The target is a VapC family toxin of a type II toxin-antitoxin system from Catalimonadaceae.

Target sequence: MKYLLDTNALLWAMENDGHLTEKAREAIINGDNDIYVSIASLWEIAIKLSINKLDLTKTIDEIIQEMEHQGMFILQISLNAIRNVRNMPFHHRDPFDRLIIAQAQADDLIVITKDEIFEEYQVKLHW

Starting minibinder sequence: QNYSSETIAELILIYKEAALALGEVEEAGELDEDKIAEIMEKYSKKAAKLGMGKDEFKQIVKNHVKLGKKIGYEEYKAQYLAQKAALQ

Predicted complex (target, then binder):
């Protein structure tokens, strides 16, 4: 299976946080699955850290190192994803969430997210 | 897992060595289960000295084999060599 983590799922996995369901955690640690993290999630984390809107024990470099440790794929932003963002219905305003959804559409990825509103964009969820 | 950054850097080298060795077996075109098991045991023992359990090691190495295939084993090997040199 090919999964794309949203930003919260990534952070909860990195912190071993109880918000991550056992179903989501099992999908992430299973080496038969391909785990993707959007470059947009790393950008969002960096911004929130720079303005003190995110309380983490890890630096951005430690998060990137842990992603390499786990063998996660960093998903770059394609032109197709950008086109999807432009054409998407406006169910919510978070620009990072909208880009993650657009990437999942472009690359046919299942999104690991707690946020069920992602289903409004006709993407598959795992939680 | 609560590994230090230094320990993670050493573990990444172990994963990449294992993934490169497994990639060589696959490129030879033979499903040599004995050679695969030998490689996995060798490198799982190295990871165990750093505190990593065998099951966790197997899952992570699968991911590194996939990474090597995705970027190409020549580039993956170059990354391994650069990271190894940086730790010395």
């Amino acid at each position: 299976m090919k999964y794309l983590l949203d930003t919260n799922a990534l952070l909860w996995a990195m912190e071993n946080d109880g918000h991550l369901t056992e179903k989501a955690r099992e999908a992430i640690i299973n080496g038969d699955n391909d785990i993707y993290v959007s470059i947009a999630s790393l950008w969002e984390i960096a911004i929130k850290l720079s303005i003190n809107k995110l309380d983490l024990t890890k630096t951005i470099d430690e998060i990137i190192q842990e992603m390499e440790h786990q063998g996660m794929f960093i998903l770059q932003i394609s032109l197709n994803a950008i086109r999807n963002v432009r054409n998407m219905p406006f169910h919510h305003r978070d620009p990072f969430d909208r880009l993650i959804i657009a990437q999942a559409q472009a690359d046919d990825l299942i999104v690991i997210t707690k946020d069920e509103i992602f289903e409004e964009y006709q993407v598959k969820l795992h939680w | 897992q609560n590994y230090s950054s230094e320990t993670i850097a050493e573990l990444i080298l172990i994963y990449k060595e294992a993934a490169l060795a497994l990639g060589e077996v696959e490129e030879a075109g033979e499903l040599d289960e004995d050679k695969i098991a030998e490689i996995m045991e060798k490198y799982s023992k190295k990871a165990a000295k750093l505190g990593m359990g065998k099951d966790e090691f197997k899952q992570i190495v699968k991911n590194h084999v996939k990474l090597g295939k995705k970027i190409g084993y020549e580039e993956y090997k170059a990354q391994y060599l650069a990271q190894k040199a940086a730790l010395q």

All structures and effects on binding described here are computed predictions, not laboratory measurements.

## Step 1: H64Y

The H64Y variant is predicted to bind the target worse than the starting design, which remains the running best. Binder H64, in helix 3, hydrogen-bonds to the backbone of target E68 and H69. With tyrosine, the binder cannot be placed reliably, perhaps because the longer side chain does not fit so close to the target's main chain.

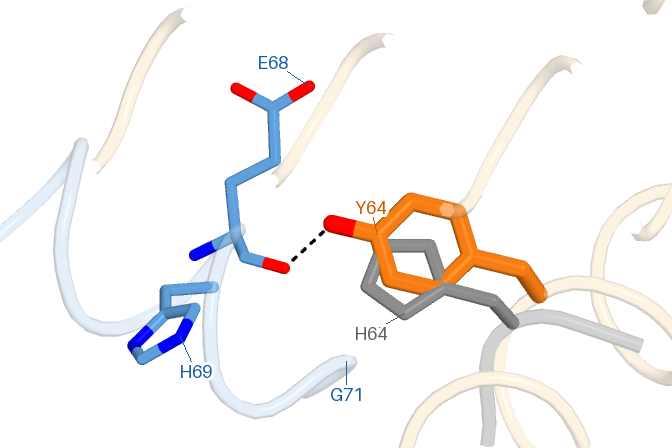
H64Y beside target E68, H69 and G71, with the old side chain gray, the new one orange and target residues blue, as in all close-ups. These views use one predicted model apiece and draw its polar contacts as dashes; the text counts only contacts that most of the models share.

## Step 2: K70E

K70E is a predicted regression from the running best and is dropped. Binder K70, in helix 3, rests against target F73. The variant's position on the target is uncertain, and the old contact alone does not explain the loss.

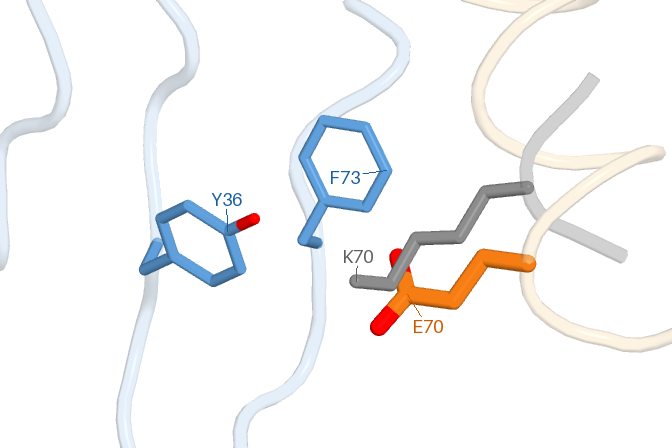
K70E near target Y36 and F73.

## Step 3: K66T

In the K66T variant, the binder's predicted hold on the target is weaker, so lysine stays. From helix 3, binder K66 forms a salt bridge with target D34 and hydrogen-bonds to the backbone of target G31 and N33. No dependable complex emerges with threonine, which probably lacks the reach and charge this site needs.

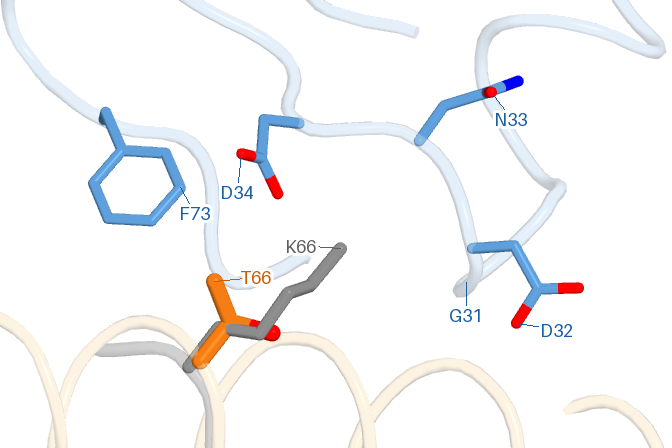
K66T laid onto the earlier design's pose, near target G31, N33 and D34.

## Step 4: Y15L

Swapped into the running best, Y15L boosts predicted binding and is carried forward. Binder Y15, in helix 1, lies against target H69 and hydrogen-bonds to it, whereas leucine only grazes it. Elsewhere, binder M52 gains contact with target H69, and binder I60 with target Q70. The smaller side chain may let these nonpolar residues settle closer, outweighing the lost hydrogen bond.

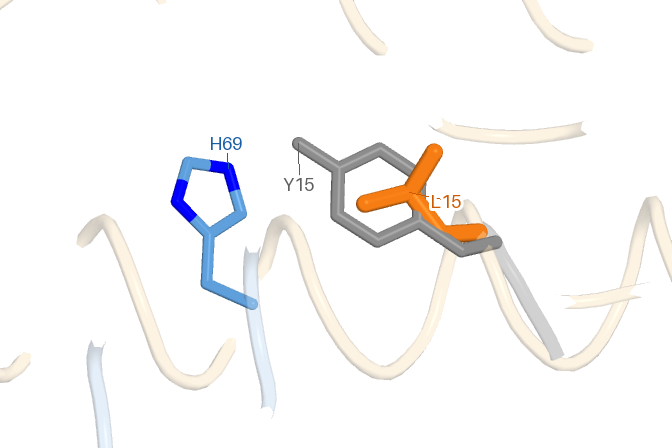
Y15L beside target H69.

## Step 5: I8L, Q59M and H64F

Modeling suggests that, with I8L, Q59M and H64F, the binder loses much of its affinity, and none is kept. In the running best, I8 in helix 1 touches target Q65 and H69, while Q59 in helix 3 hydrogen-bonds to the backbone of target G31. The variant has no trustworthy placement. Phenylalanine cannot reproduce the hydrogen bonds of binder H64, nor methionine easily replace a glutamine amide, but their separate costs are unknown.

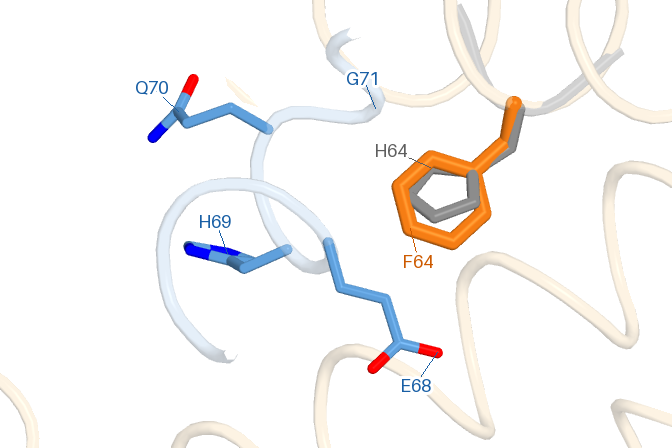
H64F laid onto the earlier design's pose, near target E68, H69, Q70 and G71.

## Step 6: N63R

The N63R variant is predicted to bind the target far better and becomes the running best. Binder N63, in helix 3, hydrogen-bonds to the backbone of target Q70 and lies against target G71. Arginine keeps these contacts and adds hydrogen bonds to the backbone of target I28, N30 and N33. Nearby, binder K66 trades a backbone hydrogen bond with target N33 for one with target D32.

Arginine's long chain ends in a guanidinium group that donates hydrogen bonds in several directions. It probably suits this site because it can reach backbone carbonyls from separate stretches of the target at once.

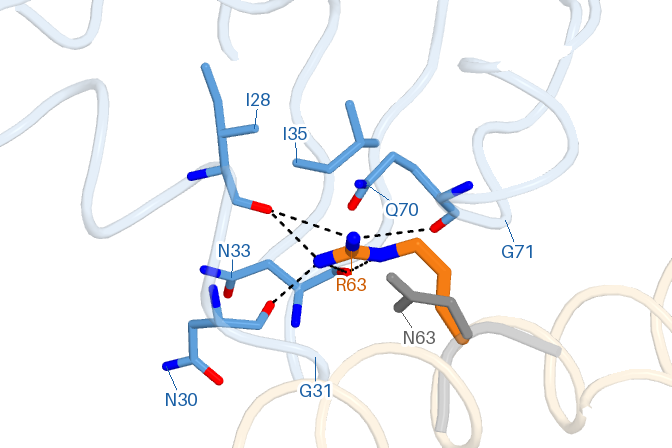
N63R among target I28, N30, N33, Q70 and G71.

## Step 7: L11M, L67Q and K70E

Together, L11M, L67Q and K70E are a predicted improvement on the running best, and all are carried forward. In binder helix 1, M11 touches target H69 as leucine does. In helix 3, Q67 keeps leucine's contact with target F73, adds packing against target G71 and hydrogen-bonds to the backbone of target G71 and M72. Binder E70 stays against target F73 but loses the packing and hydrogen bond that K70 by now has with target Y36.

Binder H64 also loses contact with target G71, and binder K66 its backbone hydrogen bonds to target G31 and D32. Glutamine's new bonds may outweigh these losses, although this step does not isolate them. K70E, unfavorable alone in step 2, is at least tolerated in this setting.

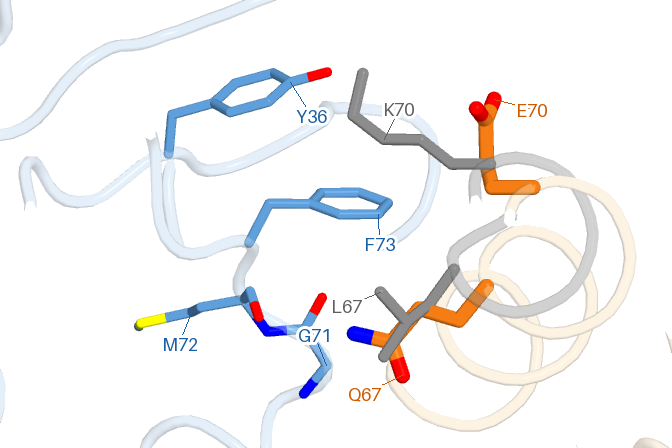
L67Q and K70E beside target Y36, G71, M72 and F73.

## Step 8: L15I, Q59M and Q67Y

With L15I, Q59M and Q67Y, the binder's computed hold on the target is far weaker, and the running best stands. Binder I15, like leucine, only brushes target H69. Binder M59 touches target N30 and G31 without glutamine's hydrogen bond, and binder Y67 retains only the contact with target F73. Packing also disappears between binder R63 and target G31, and between binder K66 and target D34. Nonpolar contact seems a poor substitute for bonds to this exposed backbone.

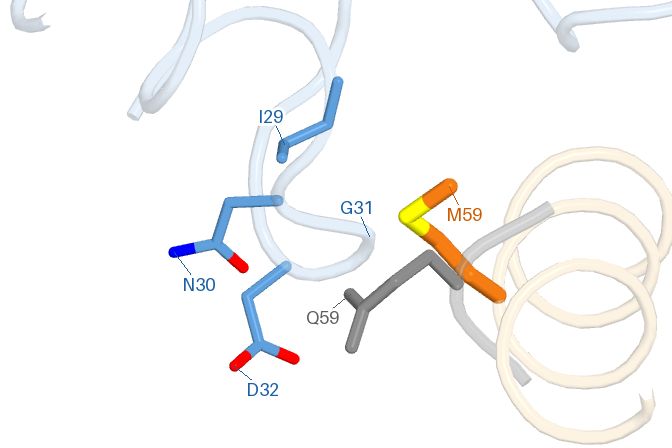
Q59M near target I29, N30, G31 and D32.

## Step 9: I8T

Introduced into the running best, I8T leaves predicted binding about the same and is not adopted. At this helix 1 position, threonine meets target Q65 and H69 just as isoleucine does. Both are beta-branched, and the contact apparently does not need isoleucine's full hydrophobic bulk.

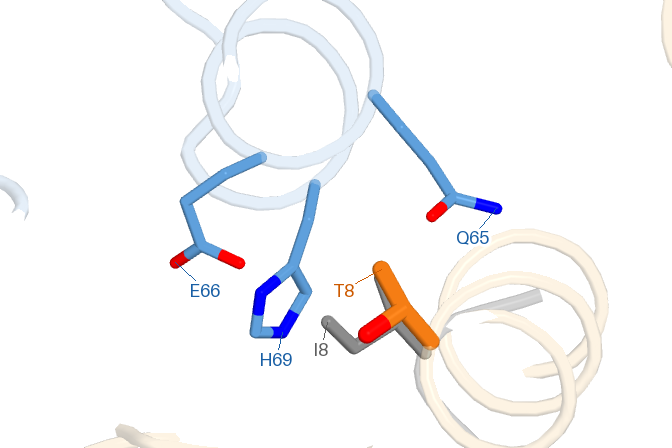
I8T beside target Q65, E66 and H69.

## Step 10: Q67E, E70R and Q83L

Modeling suggests that Q67E, E70R and Q83L together cost the binder a great deal of affinity, so they are discarded. Binder E67 loses glutamine's bonds to the target backbone, and both it and binder R70 scarcely reach target F73. In helix 4, binder Q83 hydrogen-bonds to target E68, whereas leucine finds no lasting partner. Binder Q59 and K66 also lose packing against target G31 and D34, respectively. Neither a glutamate nor a leucine side chain normally donates hydrogen bonds, which plausibly contributes.

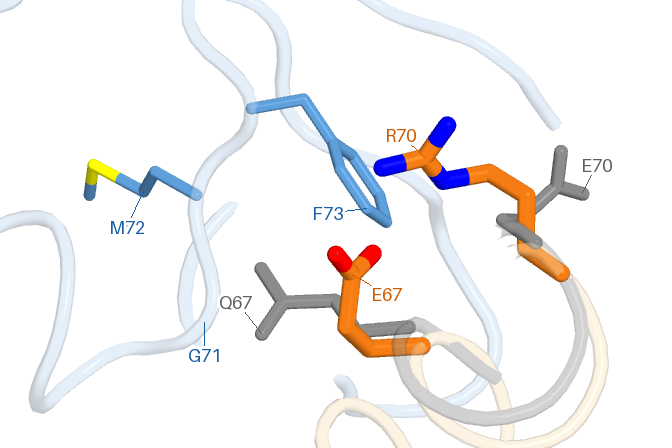
Q67E and E70R near target G71, M72 and F73.

## Step 11: Y3F, A9E and I12V

The variant with Y3F, A9E and I12V is predicted to bind far worse and is set aside. In the running best, loop residue Y3 has no persistent target contact. In helix 1, A9 grazes target Q65, and I12 lies against target E68 and H69. The variant's binding mode is unresolved. Valine may thin the packing, and a new glutamate may be repelled by this acidic target helix, but neither idea is tested alone.

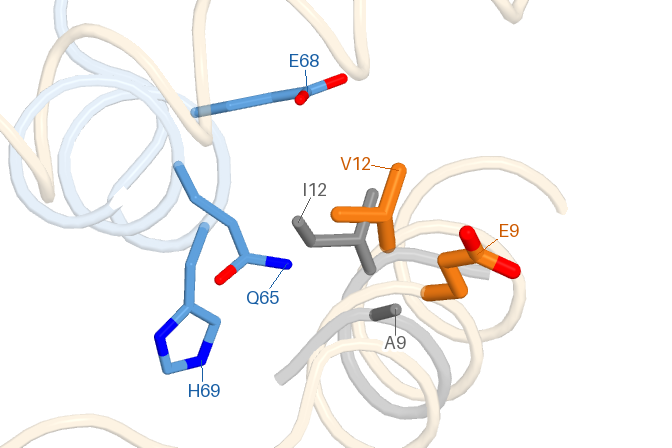
I12V and A9E laid onto the earlier design's pose, near target Q65, E68 and H69.

## Step 12: I12V, Q59K and R63S

The combination of I12V, Q59K and R63S is a large predicted regression from the running best and is rejected. It alters binder residues that cover target E68 and H69 (I12), bond to target G31 (Q59) and bridge separate target segments (R63). No reliable complex results. Serine is too short to span arginine's backbone partners, a likely contributor among the three mutations.

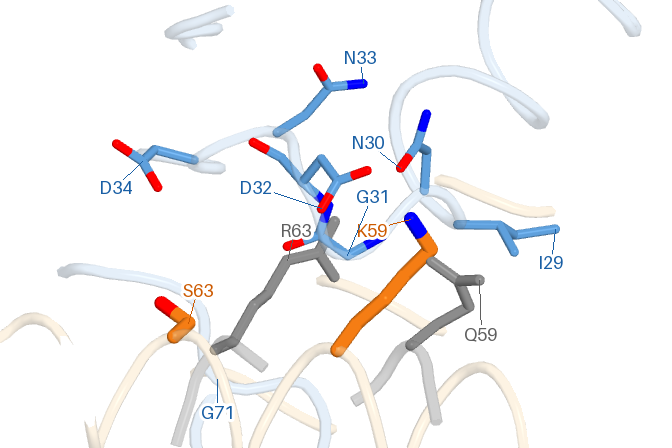
R63S and Q59K laid onto the earlier design's pose, near target N30, G31, N33 and G71.

## Step 13: Q83E

In the Q83E variant, the binder's predicted hold is far weaker, so glutamine stays. Binder Q83 hydrogen-bonds to target E68, while glutamate puts a negative charge beside that same carboxylate. The two side chains are nearly identical in shape, which points to repulsion and the missing donor as the cause.

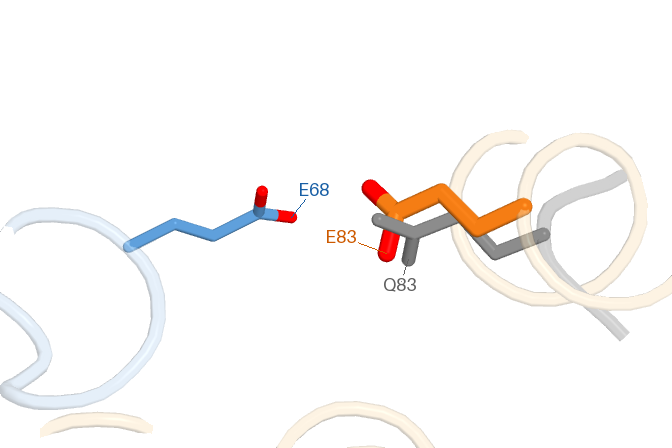
Q83E beside target E68.

## Step 14: A47M, E56S and H64R

Swapped into the running best, A47M, E56S and H64R severely impair predicted binding and are not retained. Binder position 47, in helix 2, makes no sustained target contact before or after, and binder S56 loses glutamate's faint touch on target H69. Binder R64 keeps histidine's bond to the backbone of target E68 but not H69.

Elsewhere, binder Q67 loses its bond to target M72, and binder Q59 and K66 lose packing against target G31 and D34, although K66 gains a bond to the backbone of target D32. The longer arginine may unsettle helix 3, though the other mutations could share the responsibility.

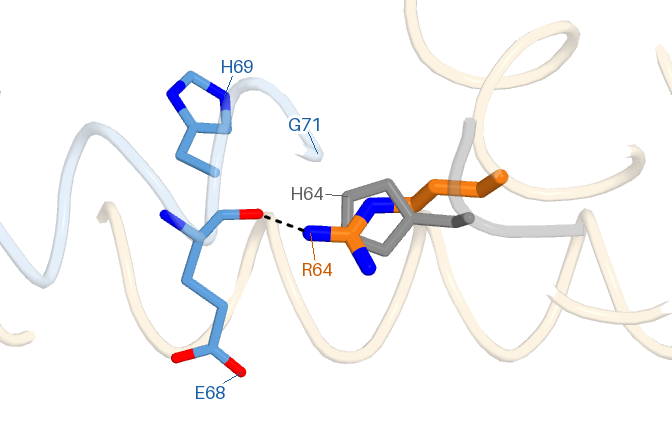
H64R near target E68, H69 and G71.

## Step 15: A9I, E56I and K66W

Modeling suggests that, upon A9I, E56I and K66W, affinity falls sharply, and the running best is unchanged. Binder A9 and E56 only skim target Q65 and H69, respectively, whereas binder K66 forms a salt bridge with target D34. The variant cannot be positioned with confidence. Losing that charge pair would fit step 3, but added bulk at any of these positions may also matter.

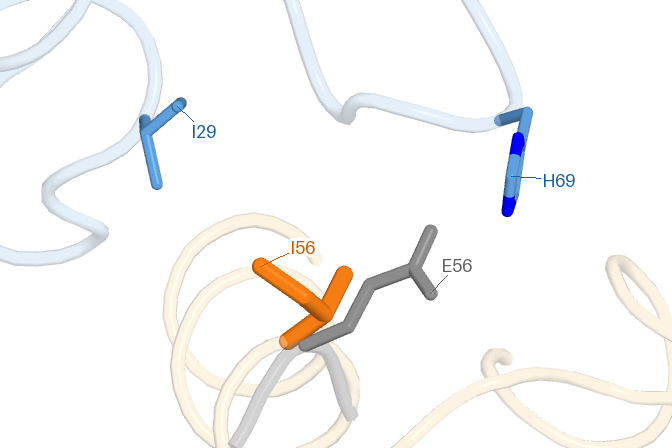
E56I laid onto the earlier design's pose, near target I29 and H69.

## Step 16: Q59E, I60S and R63T

The variant with Q59E, I60S and R63T is expected to bind far worse and is dropped. Its placement is too doubtful to reveal new contacts. In binder helix 3, glutamate would bring negative charge toward target G31 and D32, serine would shrink the packing of I60 against target H69 and Q70, and threonine would lack the reach of R63. Any of these could contribute.

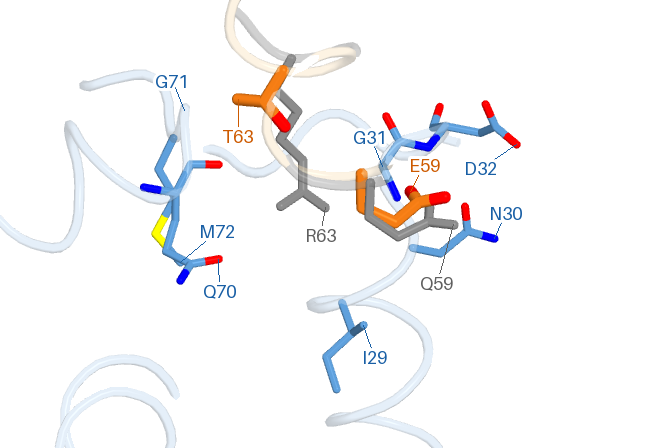
R63T and Q59E laid onto the earlier design's pose, near target N30, G31, D32 and Q70.

## Step 17: R63F

R63F is a large predicted regression from the running best, and arginine stays. Phenylalanine offers bulk but cannot replace the hydrogen bonds from binder R63 to the backbone of target I28, N30, N33 and Q70, and no convincing complex forms. Taken with step 6, this suggests that the site rewards donors on a long side chain more than size itself.

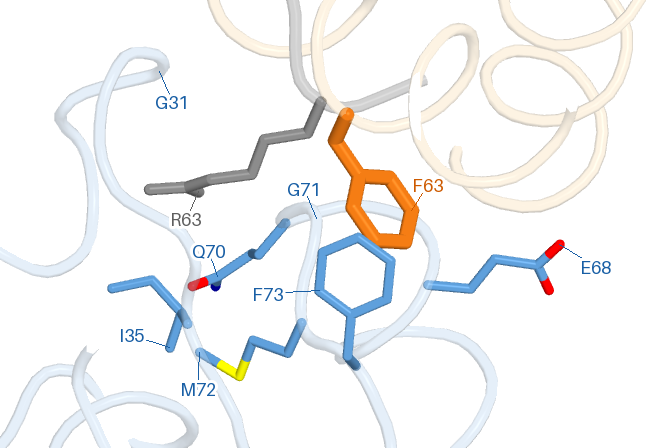
R63F near target G31, I35, Q70 and G71.

## Step 18: Q67T

In the Q67T variant, the binder's modeled hold on the target is far weaker, and glutamine is retained. Binder Q67 bonds to the backbone of target G71 and M72 while resting against target G71 and F73. With threonine, the arrangement of the complex is uncertain. Though polar, its short, branched side chain probably cannot both reach the backbone and cover the ring.

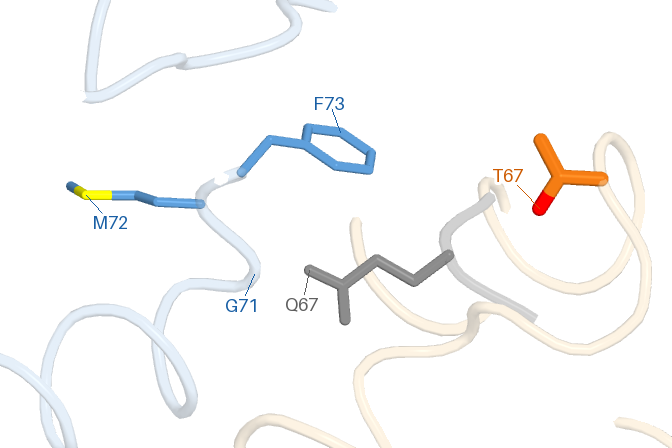
Q67T laid onto the earlier design's pose, near target G71, M72 and F73.

## What the predictions favor

The best design overall comes from step 7. It carries L11M, Y15L, N63R, L67Q and K70E, has a confidently modeled interface and is predicted to bind far better than the starting design.

Final sequence: QNYSSETIAEMILILKEAALALGEVEEAGELDEDKIAEIMEKYSKKAAKLGMGKDEFKQIVKRHVKQGKEIGYEEYKAQYLAQKAALQ

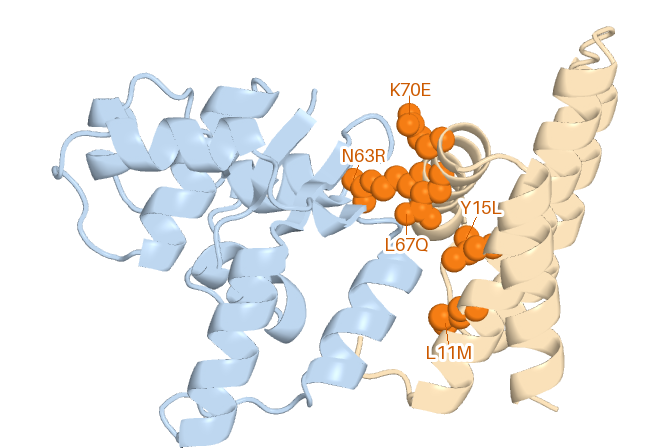
The whole final complex, with the target pale blue, the binder pale orange and side chains that differ from the start as orange spheres.

Above all, the predictions favor side chains on binder helix 3 that hydrogen-bond to exposed target backbone. Arginine at 63 bridges the segment from target I28 to N33 with target Q70. Glutamine at 67 reaches target G71 and M72, histidine at 64 meets target E68 and H69, and glutamine at 59, never varied alone, bonds to target G31. The target's acidic residues pair with positive charges or neutral donors: target D34 with binder K66, target D32 with binder K62, and target E68 with binder K16 and Q83.

Around target H69, the predictions favor nonpolar packing, supplied by binder I8, M11, I12, M52 and I60, with leucine preferred to tyrosine at 15 and threonine tolerated at 8. They disfavor an acid at binder position 83, phenylalanine at 63, tyrosine at 64 and threonine at 66 or 67. At these polar sites, they favor side chains that can donate a hydrogen bond and have the length to place it.